# A minibinder against 3-dehydroquinate dehydratase

The surface that concerns us on 3-dehydroquinate dehydratase from Thermotoga neapolitana comprised the edge of a β-strand, a neighbouring helix and the loops around them. A 63-residue minibinder covered it, pairing its first strand with the target's strand and resting its second helix against the target's helix.

The target sequence: MKLLVVNGPNLNMLGKRDRNVYGNFTYDDLVRMIEDWAKRNGVEVEVFQSNHEGEIIDRLHRLDFDGLVINPGAFTHYSYAIRDALEIVKVPKVEVHISNIHGREEFRRKSVTAEVCDGQISGLGAYGYILALEYVRKVSSESSK

The starting binder: GILEALIRAMEEGDKEEILRLLRELVEEVAEINKEGGYEVFLFINADENFDYLEIRIIFRKKR

Predicted starting complex, target first:
């Protein structure tokens, strides 16, 4: 079983922009947490990050994964191109956001990409990624016992 | 069940218990989607202190 985690624009700068809001939890810490989770659960994981819409789309088009967790960053709110790519992906998929999107500007509360996912988890910090991974792993596993 | 436990955890401010219960909910939805003739969509939105917690569950019949 291979799971893909896609992180969109600016997420590579996690922990480097605003030390006062989320402490010192970095993007490298996030990747390490995900990789440790995958090791404990016997799952192959790839963590992919790009600031470029087309690179995210091309990565999704490889269709070489059994489940998807995606944080599209700002593309969440307006990228129908990523939405269309996500619709092509037929494996379980969950959208995540580290922060609470409800506490932002009105246009940031809308997600056009989550509409084609199995669901969305926002505001739980990095733990939202773990919840999403547990979901896609369980749905993607062999038939229930 | 899970709703009563979640309300109690929120009243007590027990963030660890809230996260544990949300994990249980995610696992139950995953099991339904693995087996069922329905799609179940789960949306969880919260803030850091759990002064706000939104849980939406949408059931759609597969065609």
């Amino acid at each position: 079983m291979k799971l893909l985690v896609v992180n969109g624009p600016n997420l590579n700068m996690l922990g480097k922009r605003d030390r006062n809001v989320y402490g010192n939890f970095t993007y490298d810490d996030l990747v390490r947490m995900i990789e440790d989770w995958a090791k404990r659960n016997g799952v192959e994981v790839e963590v992919f990050q790009s600031n470029h819409e087309g690179e995210i789309i091309d990565r999704l088009h490889r269709l070489d994964f059994d489940g998807l967790v995606i944080n599209p960053g700002a593309f969440t709110h307006y990228s129908y191109a990523i939405r269309d790519a996500l619709e092509i992906v037929k494996v379980p998929k969950v959208e995540v956001h580290i922060s609470n999107i409800h506490g932002r500007e009105e246009f940031r509360r809308k997600s056009v990409t989550a509409e084609v996912c199995d669901g969305q988890i926002s505001g739980l910090g990095a733990y939202g990624y773990i919840l999403a991974l547990e979901y896609v792993r369980k749905v993607s596993s062999e038939s229930s016992k | 069940g899970i709703l009563e436990a979640l309300i109690r955890a929120m009243e007590e401010g027990d963030k660890e218990e809230i996260l544990r219960l949300l994990r249980e909910l995610v696992e139950e939805v995953a099991e339904i989607n693995k087996e069922g003739g329905y799609e179940v969509f789960l949306f969880i939105n919260a803030d850091e202190n759990f002064d706000y917690l939104e849980i939406r569950i949408i059931f759609r019949k597969k065609r």

All structures and outcomes were computed rather than measured, so every verdict on binding is a prediction from scoring a modelled interface. Each variant was built on, and compared with, the best design so far, which we will call the reference.

## The helix contact and the sheet beside it

We begin with Glu11→Ala/Val29→Ile/Lys34→Gln/Ala46→Val, which was inferior to the starting design by the score. Binder Gln34 hydrogen-bonded to the backbone of target Lys138 and Ser141, where lysine had bonded to Ser141, and Val46 gained packing against target Leu124. Binder position 11 stayed off the interface, and position 29 still only grazed it. These contacts did not explain the decline.

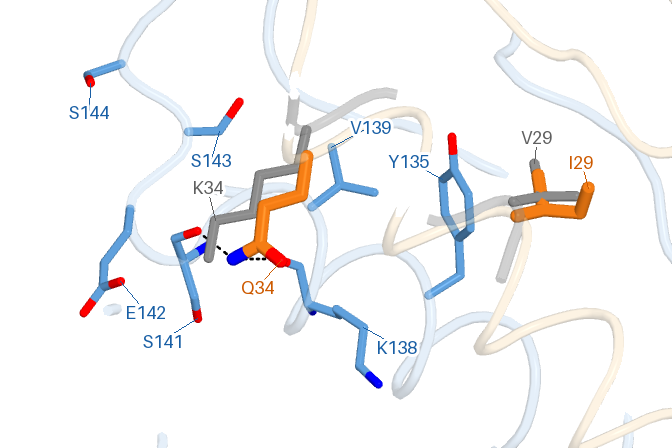
Lys34→Gln/Val29→Ile near target Tyr135, Lys138 and Ser141, with old side chains gray, new ones orange and target residues blue. Only one of the repeated predictions is pictured each time, with dashes for its possible hydrogen bonds; the description keeps to bonds found in a majority of the models.

Glu54→Met, on the binder's second strand, was level with the reference and was not kept. Methionine reached target His102, whereas glutamate had no lasting partner, but the added contact brought no clear predicted benefit.

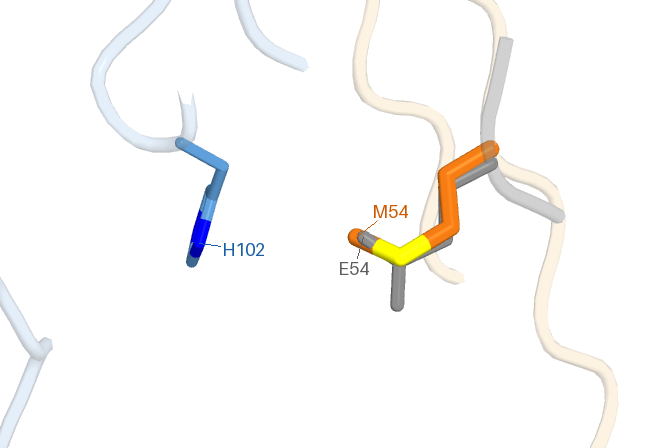
Glu54→Met beside target His102.

Asn33→Ala was far superior by the score and became the reference. Asparagine had hydrogen-bonded to target Tyr135, while alanine merely brushed that residue and Val139. Look at the neighbours, though: binder Val29 and Leu42 now packed against target Tyr135, and binder Phe41 against target Gly119. Probably the smaller side chain let the surfaces settle together, which was worth more than the hydrogen bond.

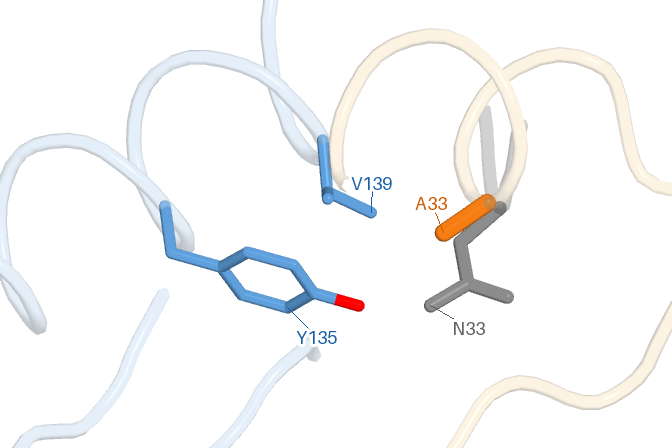
Asn33→Ala beside target Tyr135 and Val139.

Next came Leu19→Ile/Arg23→Ile/Val26→Ile/Lys34→Ile, an inferior variant. Every isoleucine lay against the target, but position 23 lost its salt bridge to target Glu134, and position 34 its hydrogen bonding to target Ser141. Those losses may have mattered, as may crowding a helix with β-branched residues; the edits were not tested separately.

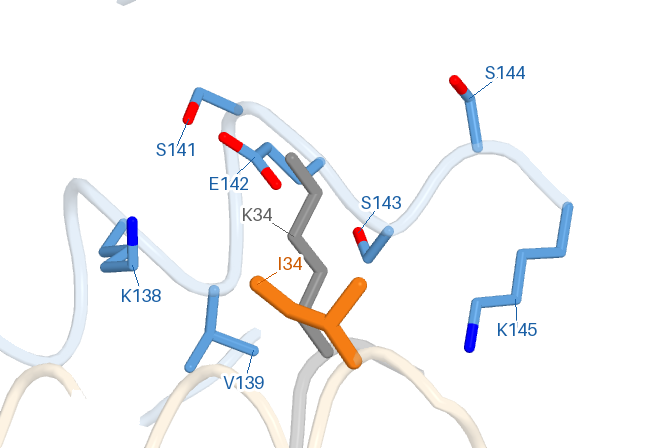
Lys34→Ile near target Lys138, Val139, Ser141 and Glu142.

## The paired strands and the patch around target Leu124

By the score, Ile44→Trp/Glu48→Phe was far inferior. Tryptophan retained isoleucine's backbone hydrogen bonds to target Gln120 and Ser122 and its contact with Ile121, and also reached target Leu131. Binder Phe48 leaned on target Val21 and Tyr22, where glutamate had made only slight contact. The extra bulk may have strained the fit, though the contacts showed no obvious cause.

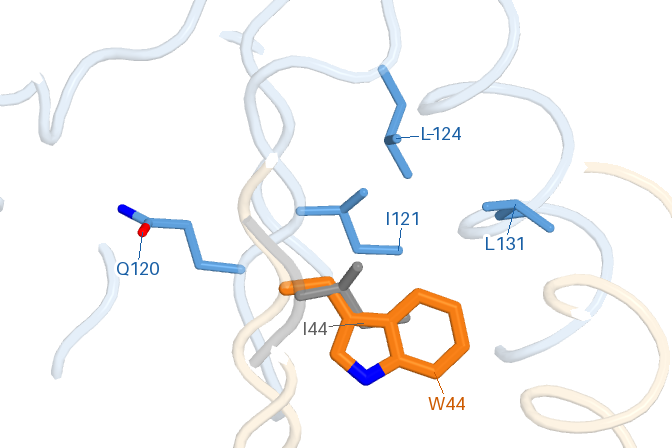
Ile44→Trp among target Gln120, Ile121, Leu124 and Leu131.

Phe41→Lys left the score about the same, so the reference stood. Lysine stayed against target Asp118 and exchanged packing on Gly119 for a hydrogen bond to the backbone of target Glu115, while binder Phe43 lost contact with target His102. The gain and losses apparently balanced.

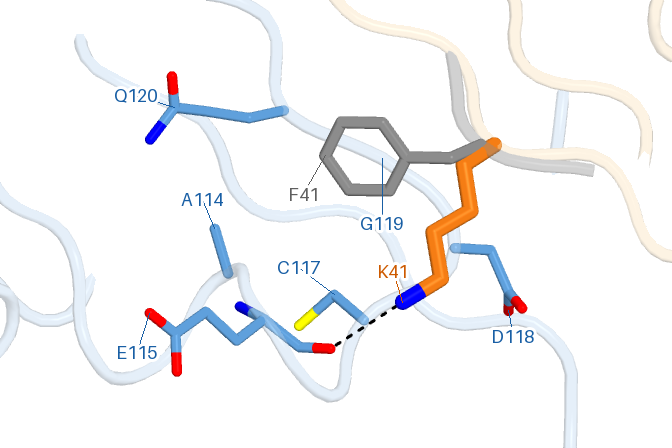
Phe41→Lys near target Glu115, Asp118 and Gly119.

Ile44→Thr/Glu48→Val proved far inferior to the reference. Threonine preserved the strand pairing but no longer packed against target Ile121, and valine lost glutamate's faint contacts with target Tyr22 and Gly123. Backbone pairing alone was seemingly not enough, and a small polar side chain may have left the hydrophobic patch poorly covered.

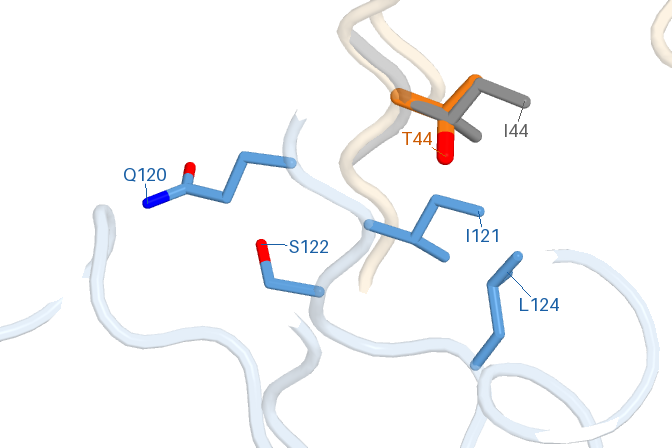
Ile44→Thr beside target Gln120, Ile121 and Ser122.

The single edit Leu22→Ala was inferior by the score. Leucine had rested on target Leu124; alanine gave that up and only skimmed target Leu131. Here, trimming a side chain probably removed useful hydrophobic packing.

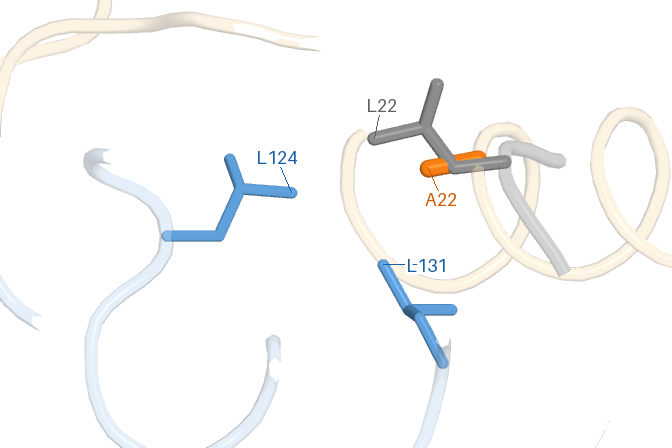
Leu22→Ala near target Leu124 and Leu131.

With Leu19→Ile/Val29→Ala/Ala46→Val/Phe50→Ile, the result was inferior too. Binder position 19 still met target Tyr127, and Val46 added contact with target Gly123 and Leu124. However, Ala29 scarcely reached target Tyr135, and Ile50 lost phenylalanine's hold on target Leu124. Those losses plausibly outweighed the gains.

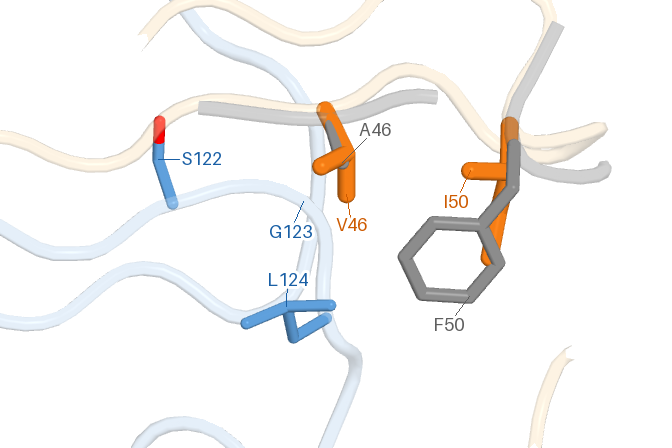
Ala46→Val/Phe50→Ile near target Ser122, Gly123 and Leu124.

## The charged side of the target helix

Arg23→Leu/Lys34→Arg was superior by the score, and both edits were carried forward. Leucine kept the contact with target Leu131 and packed against Glu134 in place of a salt bridge. Binder Arg34 lay along target Val139 and Ser143, replacing lysine's hydrogen bonding to Ser141. The salt bridge from binder Glu31 to target Lys138 also disappeared. Neither edit can take sole credit, but these ion pairs appeared dispensable, perhaps because water competes for surface charges.

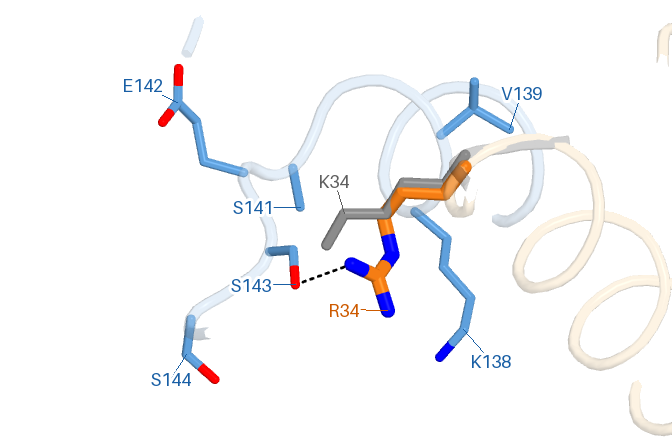
Lys34→Arg near target Val139, Ser141 and Ser143.

Glu27→Arg came out on a par with the new reference and was set aside. Glutamate had sat near the like charge of target Glu134; arginine formed a salt bridge with it and touched target Lys138. Better charge matching alone made little predicted difference.

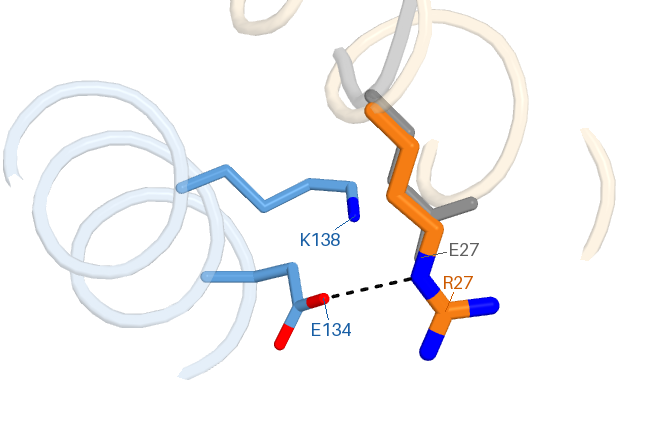
Glu27→Arg beside target Glu134 and Lys138.

The combination Leu19→Lys/Glu27→Arg/Phe41→Lys/Phe43→Tyr was superior and took over as the reference. Binder Lys19 kept leucine's packing on target Tyr127 and added a backbone hydrogen bond to it, while Arg27 again paired with target Glu134. On the binder's strand, Lys41 bonded to the backbone of target Glu115 and Cys117, and Tyr43 covered target Gly119 and Gln120 rather than His102 and Gln120. Since the edits at 27 and 41 had each been neutral alone, the gain may have come from the other two or from their joint effect.

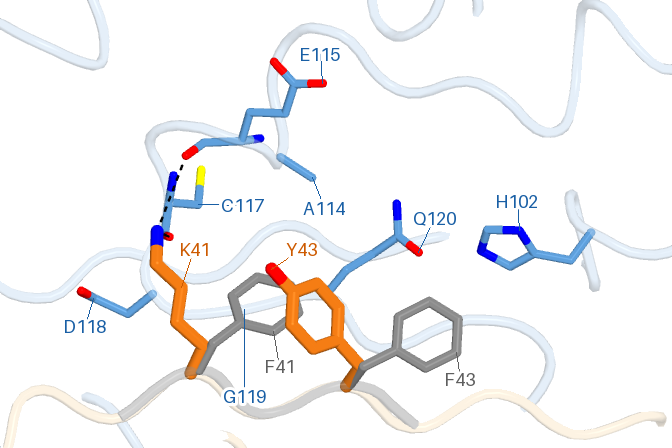
Phe41→Lys/Phe43→Tyr near target His102, Glu115, Cys117, Gly119 and Gln120.

## The binder strand and the rim of the site

Leu3→Phe/Arg20→Glu/Asn45→Ser/Glu48→Arg scored as superior, and all four edits joined the reference. Binder Ser45 kept a hydrogen bond to target Asn100 but shed asparagine's contacts with target Ser122 and His102. The other three positions touched the target lightly or not at all, before and after, leaving the improvement unexplained.

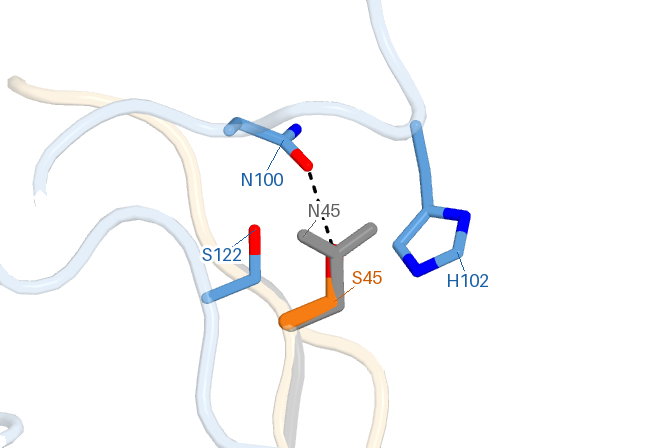
Asn45→Ser among target Asn100, His102 and Ser122.

Ala30→Leu/Ile44→Leu was far inferior by the score. Binder Leu30 met target Tyr135 and Lys138, as alanine had, and Leu44 added target Leu124 to isoleucine's contacts. Yet binder Val26, Val29 and Ala33 lost their packing on target Leu131, Tyr135 and Val139, respectively. Leu30 may have wedged the helices apart, although the new shape at position 44 could also have been responsible.

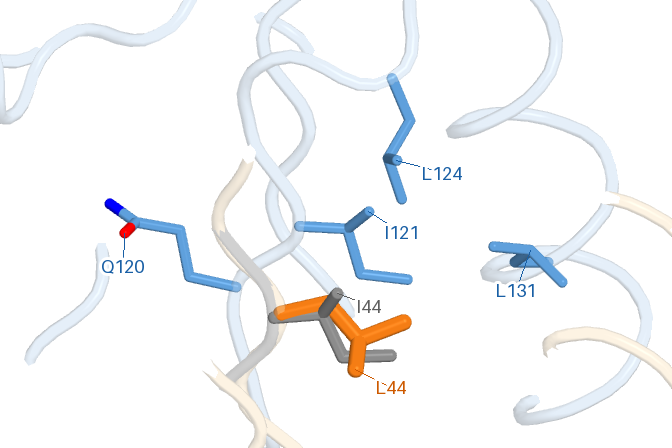
Ile44→Leu among target Ile121, Leu124 and Leu131.

For Arg27→Trp, the score was essentially unchanged, and arginine stayed. Tryptophan replaced the salt bridge to target Glu134 with a hydrogen bond and packing, and removed a like charge near target Arg137. This position seemed tolerant of very different chemistries.

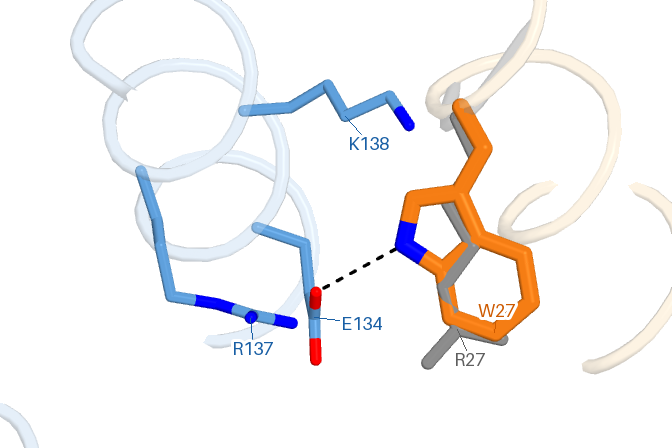
Arg27→Trp near target Glu134, Arg137 and Lys138.

Arg34→Gly/Lys41→Gly/Ser45→Asn/Arg48→Glu was inferior to the reference. Binder Gly34 lost packing on target Val139 and Ser141, and Gly41 lost the bond to target Cys117 and most contact with Asp118. Binder Asn45 regained its earlier partners, while position 48 remained peripheral. Glycine's flexibility and missing side chain offered a plausible cause, but the two reversions may have contributed.

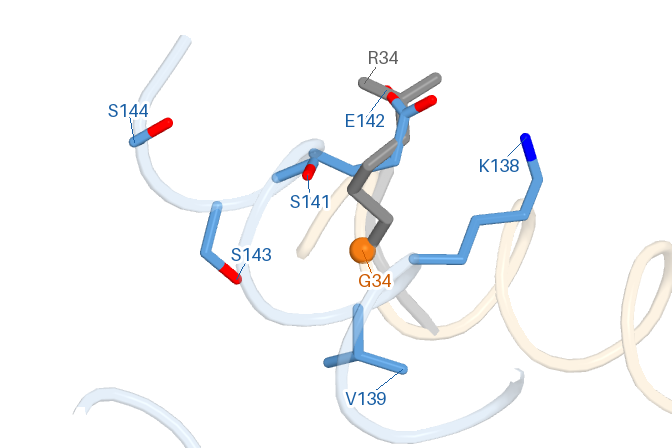
Arg34→Gly near target Val139, Ser141 and Ser143.

## The whole interface

The best design overall was the reference formed by adding Leu3→Phe/Arg20→Glu/Asn45→Ser/Glu48→Arg to the edits already kept. It was far superior to the start by the score, and its interface was predicted with confidence.

Its sequence: GIFEALIRAMEEGDKEEIKELLLELVREVAEIAREGGYEVKLYISADRNFDYLEIRIIFRKKR

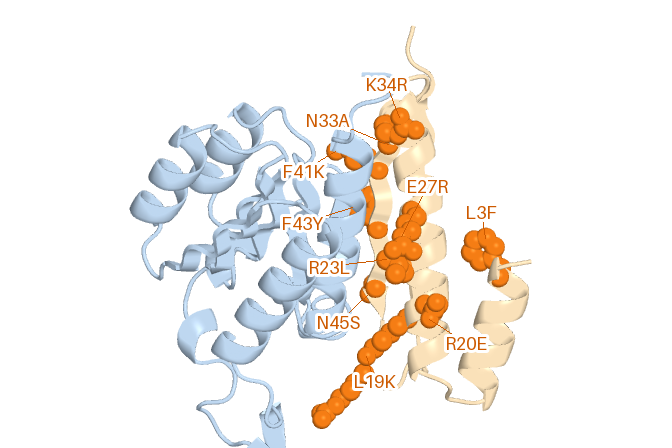
The final complex, with the target pale blue, the binder pale orange and side chains that differ from the start as orange spheres.

So what did this target want? The predictions favored a binder strand whose Leu42, Ile44 and Ala46 paired with the backbone of target Asp118, Gln120 and Ser122. They favored keeping isoleucine at 44: every variant replacing it was far inferior, although each carried a second edit. Nearby, large hydrophobic side chains at binder positions 22 and 50 covered target Leu124.

On the binder helix, the predictions favored compact nonpolar residues facing target Tyr135 and Val139: valines at 26 and 29 and alanines at 30 and 33, with the clearest evidence for Ala33. Binder Leu23 and Arg34 were favored as a pair, and Lys19, Lys41, Tyr43 and Ser45 within larger sets, while position 27 was permissive. The predictions argued against trimming binder Leu22 and, less directly, against bulk at 30, an isoleucine-rich helix or glycines at 34 and 41. Above all, they appeared to favor a close fit over simply adding contacts.